The starting design is a 78-residue helical minibinder set against peptide deformylase from Roseobacteraceae.

Target sequence: MTDAPILPIDHPLMSEPSDPVTDFDGFIAELADEMFEVMDMAGGQGLAAVQIGVPLRLIVVDMPDAMGEQHRMALANPRIIARSDTMETREEGCLSLPDHELEVPRYTHIEVAFTHLTGEDDTLIAHGPLAVALQHEIDHTDGILFFDRVARLRRSRAAGYFAKPIPPQE

Starting binder sequence: MREIFSAYREVAILLAEARASGGPSPEQAEALRRAAERYGYLRRRSPDAREEYANYLKSRIKRLGGPIAEELLRLIER

Here is the predicted structure of the unmutated complex.
Amino acid sequence: MTDAPILPIDHPLMSEPSDPVTDFDGFIAELADEMFEVMDMAGGQGLAAVQIGVPLRLIVVDMPDAMGEQHRMALANPRIIARSDTMETREEGCLSLPDHELEVPRYTHIEVAFTHLTGEDDTLIAHGPLAVALQHEIDHTDGILFFDRVARLRRSRAAGYFAKPIPPQE
Amino acid sequence: MREIFSAYREVAILLAEARASGGPSPEQAEALRRAAERYGYLRRRSPDAREEYANYLKSRIKRLGGPIAEELLRLIER
Repeated sequence: MTDAPILPIDHPLMSEPSDPVTDFDGFIAELADEMFEVMDMAGGQGLAAVQIGVPLRLIVVDMPDAMGEQHRMALANPRIIARSDTMETREEGCLSLPDHELEVPRYTHIEVAFTHLTGEDDTLIAHGPLAVALQHEIDHTDGILFFDRVARLRRSRAAGYFAKPIPPQE
Repeated sequence: MREIFSAYREVAILLAEARASGGPSPEQAEALRRAAERYGYLRRRSPDAREEYANYLKSRIKRLGGPIAEELLRLIER
């Protein structure tokens, strides 16, 4: 295929919840490897499988935490099991909407339950850039896009507008 | 291995487009048949295209509903 592997943000698959991963054989590990390759070539720091047309609950990230330590990991069936009361607004982009960034409110601290590619369950506590990336990518697995988290923009999707690049905020 | 991802992707994309348009249209249905047939062919020839990944597609095909869903289920299982 000569087409770009990453779906545009307005593709209907991007608005659908993804399916749970139920088997942890070599296939899911190979999918994660492809996701890392696509993310790296696109210059991204996170990717959900649905963004490459595979609606499974699998995400990859390569982000520093608040301490500056780099985290490169794949998470199956990730879900937020605890979160801070406080939120922080940070600038976010999405590989499905290149060249556009939005200020998005996110929880400052989260605890995420997930399954490793080996099938072993685990949790992690994240804050800083890693917490933002995890929330962004977990939302993709629920069919939630980053502009859905910005109150003034939610009406664009509810009214059935085609997804259009949103100009950078002043 | 990438070929099976491409086949899975094509079916998933077409299913979502058909649902969003209130379809499938005849053109969408033909594209879906071709994509499902290709996936089923690759599945039979590859140990990596295991039953569990066909199950993921089955769930999405069933959500489409109707006689087309029954046809697509048969095609991915060939």

Two binder helices form most of the interface. On helix 1, Phe5 rests against target Phe27, Leu31 and Glu34, Tyr8 and Ala12 lie on target Pro55, and Glu17 hydrogen-bonds to target His11. Helix 3 follows an acidic target loop, where binder Tyr56 hydrogen-bonds to target Thr22 and binder Arg60 forms salt bridges with target Glu16 and Asp19.

All structures and outcomes here are computational predictions, untested at the bench. Each variant is made from and compared with the reference, the best design so far, and every change is in the binder.

## Variant 1: positions 52 and 60

Together, p.Glu52Ser and p.Arg60Leu are predicted to be tolerated, with no clear gain, so the reference stays. Serine removes a negative charge beside target Asp23. Leucine still touches target Pro55 but gives up arginine's salt bridges and its hydrogen bond to the target Pro17 backbone. Relief of repulsion may offset those losses, though the paired changes cannot be judged separately.

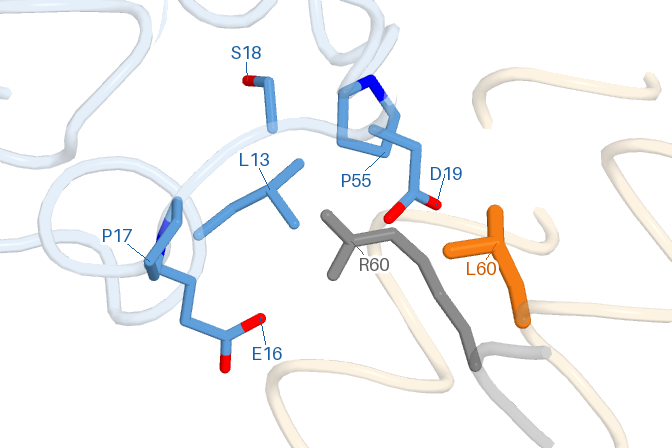
The p.Arg60Leu change, with the old side chain gray, the new one orange, and target residues including Glu16, Asp19 and Pro55 blue. Throughout, dashed lines are the polar contacts of just the one model drawn; the text follows the consensus of the predictions, so the two can differ.

## Variant 2: position 17

The change p.Glu17Met is predicted to diminish binding sharply. Glutamate hydrogen-bonds to target His11, a role for which methionine is poorly suited. The variant cannot be placed reliably on the target, so its contacts are unknown.

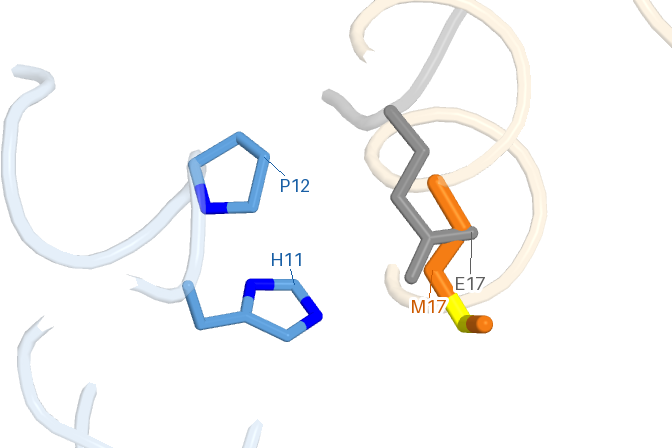
The p.Glu17Met change beside target His11 and Pro12.

## Variant 3: position 60

On its own, p.Arg60Val is predicted to be highly damaging. Valine keeps none of arginine's contacts, and binder Tyr56 loses its hydrogen bond to the target Thr22 backbone. Valine offers the acidic loop no charge and, unlike leucine, seems too short to reach target Pro55.

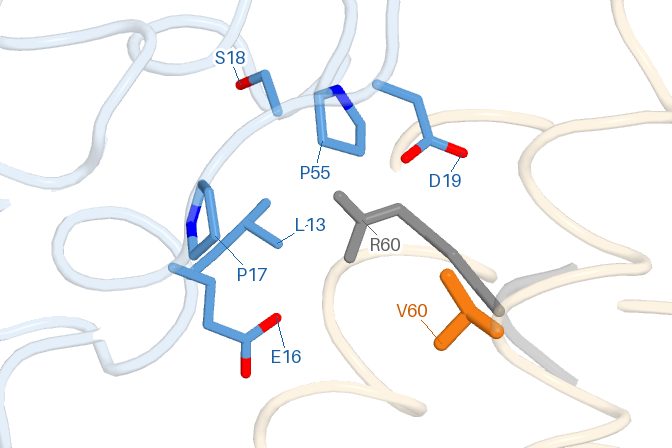
The p.Arg60Val change near target Glu16, Asp19 and Pro55.

## Variant 4: position 56

The change p.Tyr56Leu is predicted to boost binding and enters the reference. The new side chain lies against target Asp19, giving up tyrosine's contacts with target Thr22 and Leu56. Meanwhile, binder Tyr53 gains a hydrogen bond to the target Asp23 backbone, and binder Arg2 and Arg50 reach target Glu34 and Asp23, respectively. The smaller residue may let its neighbours settle closer.

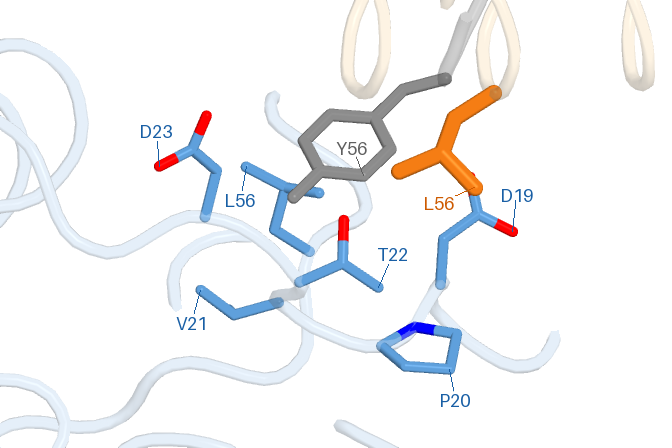
The p.Tyr56Leu change along the target loop from Asp19 to Asp23.

## Variant 5: position 50

In a binder loop, p.Arg50His is predicted to be advantageous and is carried forward. Salt bridges with target Asp23 and Asp25 give way to contact with target Phe27, and binder Glu52 no longer holds its charge close to target Asp23. Packing against an aromatic ring may be worth more here than charge pairs that compete with water.

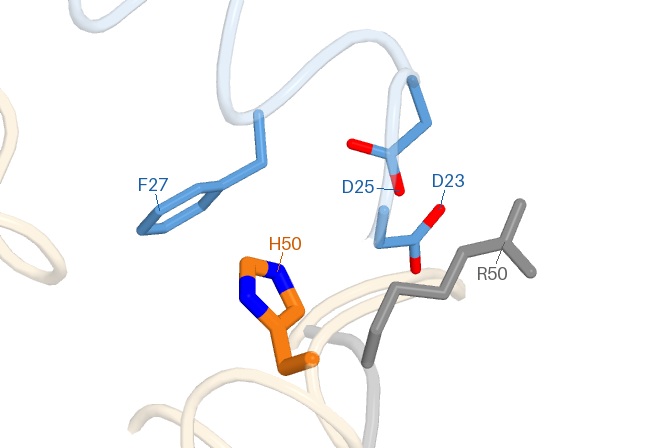
The p.Arg50His change with target Asp23, Asp25 and Phe27.

## Variant 6: position 60

The change p.Arg60Lys is predicted to diminish binding greatly. Lysine retains the salt bridge to target Asp19 and the contact with Pro55, but loses the links to target Glu16 and Pro17. Charge alone appears insufficient, perhaps because arginine's broad guanidinium group can serve more partners at once.

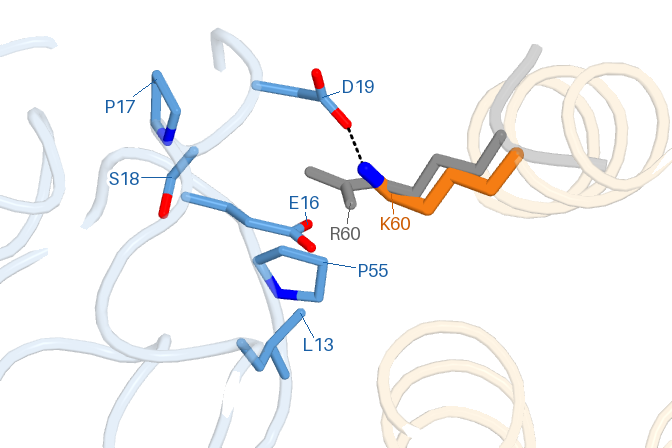
The p.Arg60Lys change facing target Glu16, Pro17 and Asp19.

## Variant 7: positions 16 and 17

Combining p.Ala16Ile with p.Glu17Gln is predicted to be severely damaging. In the reference, alanine fits against target Pro12 and Leu13 while glutamate bonds to target His11. No dependable bound arrangement emerges for the variant, so crowding by isoleucine and loss of charge both remain possible causes.

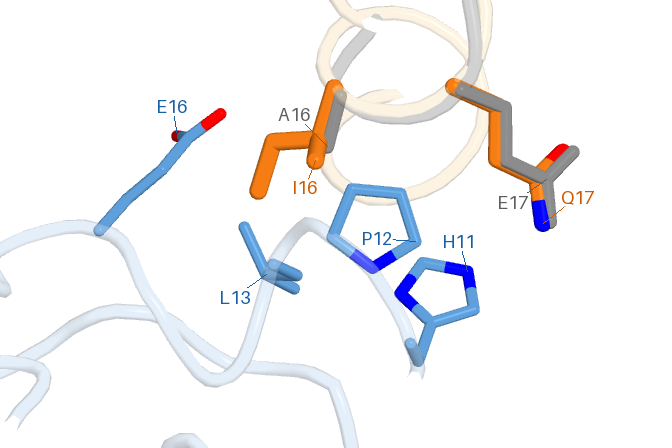
The p.Ala16Ile and p.Glu17Gln changes, overlaid on the reference pose, near target His11, Pro12 and Leu13.

## Variant 8: position 52

The change p.Glu52Ile is predicted to diminish binding markedly. Isoleucine touches target Asp23 just as glutamate does, while binder Ile4 loses contact with target Phe27. These small differences do not explain so large a drop.

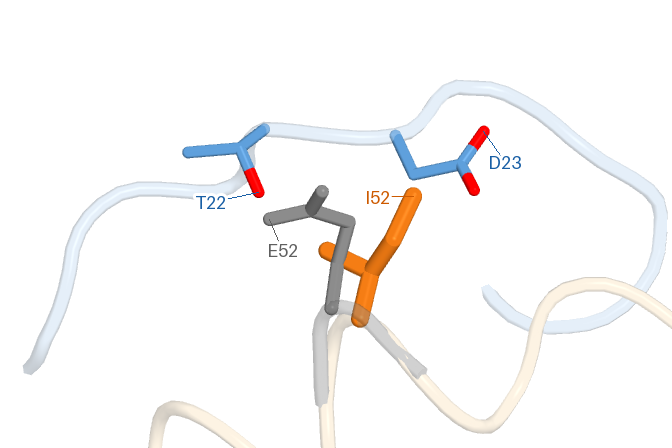
The p.Glu52Ile change beside target Thr22 and Asp23.

## Variant 9: position 17

Made alone, p.Glu17Gln is predicted to be very damaging. Glutamine preserves the hydrogen bond and packing with target His11, although binder Phe5 parts from target Glu30. Since methionine also fares badly, the negative charge probably matters here. This change could by itself account for the outcome of variant 7.

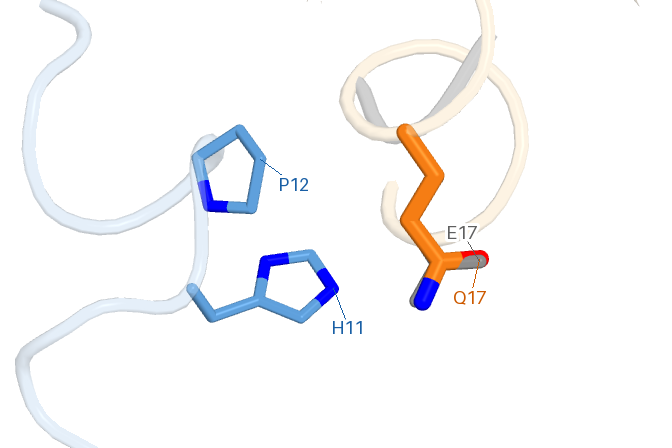
The p.Glu17Gln change next to target His11 and Pro12.

## Variant 10: position 13

The change p.Ile13Leu is predicted to diminish binding. Leucine keeps isoleucine's contacts with target Leu7 and His11 but misses target Gly53, and extra packing by binder Arg9 does not compensate. Branching close to the backbone may fill this spot better.

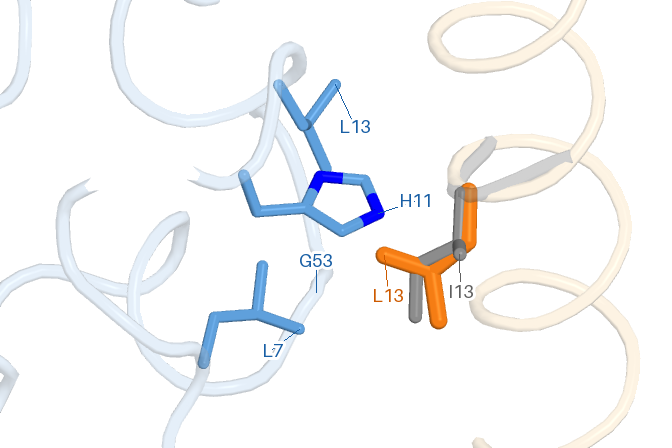
The p.Ile13Leu change among target Leu7, His11, Leu13 and Gly53.

## Variant 11: positions 5 and 12

The pair p.Phe5Lys and p.Ala12Leu is predicted to be damaging. Lysine forms a salt bridge with target Glu30 but abandons the hydrophobic target residues Phe27 and Leu31, while leucine stays on target Pro55. The binder shifts, and its Tyr53 lets go of target Asp23. Either lost hydrophobic packing or added bulk could be responsible.

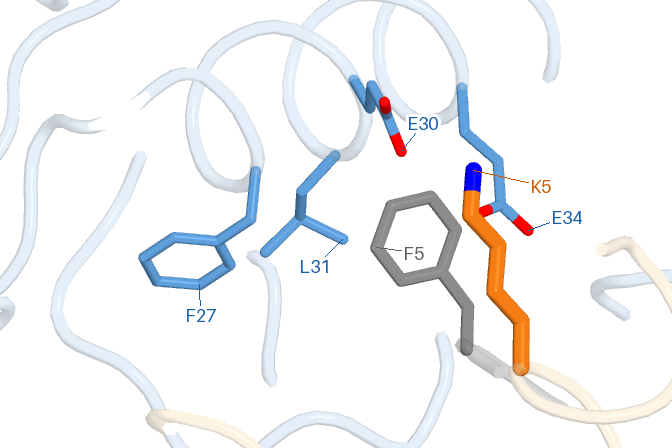
The p.Phe5Lys change against target Phe27, Glu30, Leu31 and Glu34.

## Variant 12: position 49

The loop change p.Ala49Phe is predicted to diminish binding. Alanine has no lasting contact, whereas phenylalanine reaches target Phe27. However, binder Ile4 and His50 both lose that ring, and binder Arg9 loses its hydrogen bond to the target Ile52 backbone. The new contact seems to displace existing ones.

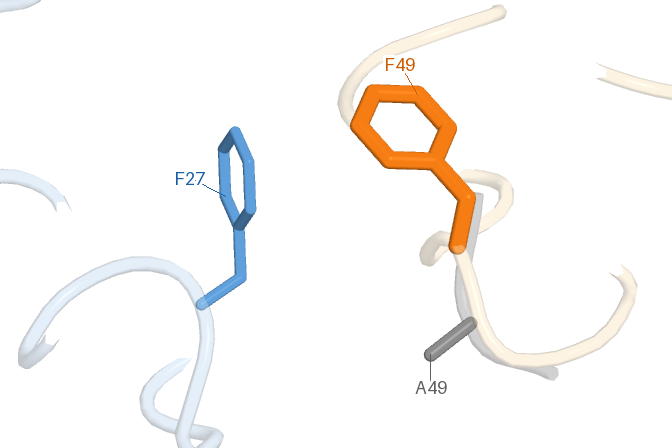
The p.Ala49Phe change by target Phe27, with the reference binder overlaid on the new pose.

## Variant 13: positions 13 and 60

Together, p.Ile13Met and p.Arg60Lys are predicted to be strongly damaging. Methionine touches the same target residues as isoleucine, but lysine keeps only the salt bridge to target Asp19, and binder Tyr53 separates from target Asp23. Lysine alone already causes a large drop, so methionine's effect is unclear.

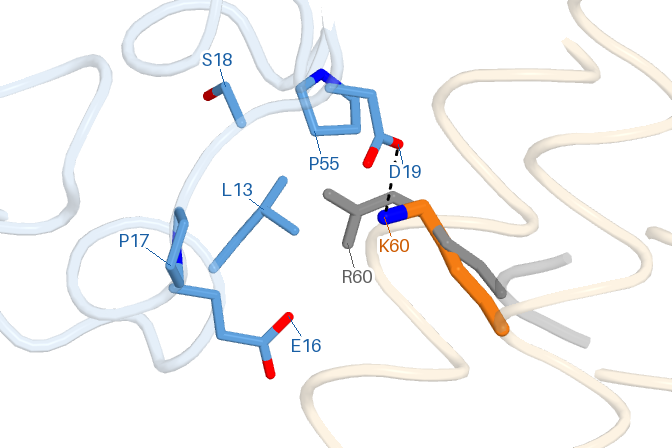
The p.Arg60Lys change with target Glu16, Pro17, Asp19 and Pro55.

## Variant 14: position 52

The change p.Glu52Phe is predicted to diminish binding steeply. The ring keeps glutamate's contact with target Asp23 and spreads onto target Val21, Thr22 and Leu56, but binder Tyr53 loses its hold on target Asp23. Taken with isoleucine's result, this suggests that bulky hydrophobic residues suit the position poorly.

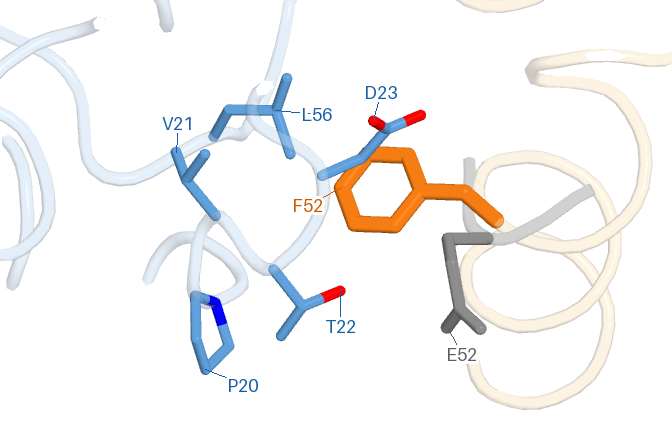
The p.Glu52Phe change near target Val21, Thr22, Asp23 and Leu56.

## Variant 15: positions 5 and 13

Combining p.Phe5Ile with p.Ile13Val is predicted to boost binding, and both join the reference. Isoleucine maintains packing with target Phe27, Glu30 and Leu31, while valine holds target Leu7 and Gly53 but releases His11. Binder Tyr8 now reaches target Phe27, binder Arg9 leans on target Ile52, and binder His50 hydrogen-bonds to target Asp25. Smaller hydrophobic residues may allow a closer fit, though neither change can be credited alone.

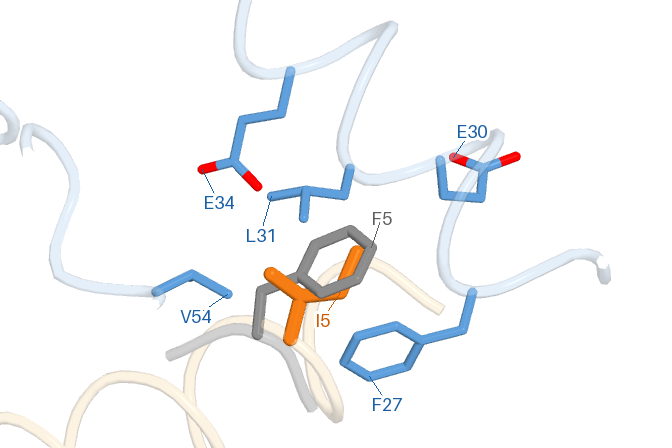
The p.Phe5Ile change facing target Phe27, Glu30 and Leu31.

## Variant 16: position 56

The change p.Leu56Lys is predicted to leave binding about the same and is not kept. Lysine still touches target Asp19, reaches target Leu56, and hydrogen-bonds to target Thr22 and the Pro20 backbone. Binder His50 loses its bond to target Asp25, which may cancel those gains.

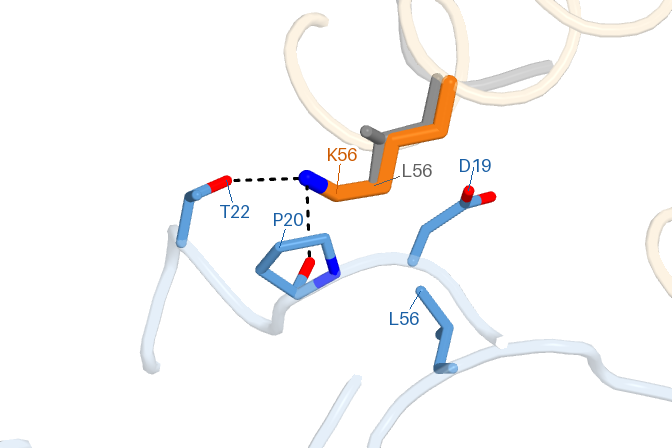
The p.Leu56Lys change beside target Asp19, Pro20, Thr22 and Leu56.

## The final design

Variant 15 is the best overall, carrying p.Phe5Ile, p.Ile13Val, p.Arg50His and p.Tyr56Leu. It is predicted to bind far better than the starting design, and its interface is modelled with confidence.

Final binder sequence: MREIISAYREVAVLLAEARASGGPSPEQAEALRRAAERYGYLRRRSPDAHEEYANLLKSRIKRLGGPIAEELLRLIER

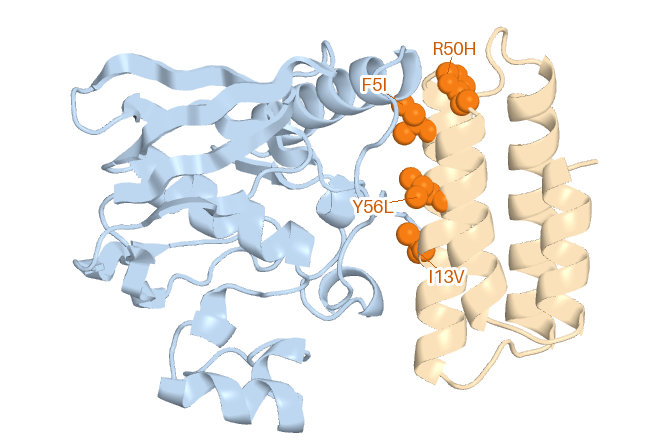
The whole final complex, with the target pale blue, the binder pale orange, and side chains that differ from the start as orange spheres.

## What this target wants

The predictions favor compact hydrophobic packing on binder helix 1, with Ile5 on target Phe27 and Leu31 alongside Val13 on target Leu7 and Gly53. They also favor two specific charged residues: binder Glu17 at target His11, and binder Arg60 spanning target Glu16, Pro17 and Asp19. Binder His50 and Tyr53 combine packing on target Phe27 with hydrogen bonds to the adjoining loop. At binder position 56, leucine is preferred to tyrosine, and lysine does about as well as leucine.

In the binder, the predictions argue against neutral replacements for Glu17, leucine at 13, phenylalanine at 49, bulky hydrophobic residues at 52, and lysine at 5 combined with leucine at 12. They also disfavor lysine or valine at 60, where leucine is tolerated in its only test, alongside Ser52. Added contacts alone are a poor guide, since a side chain can gain them at its neighbours' expense.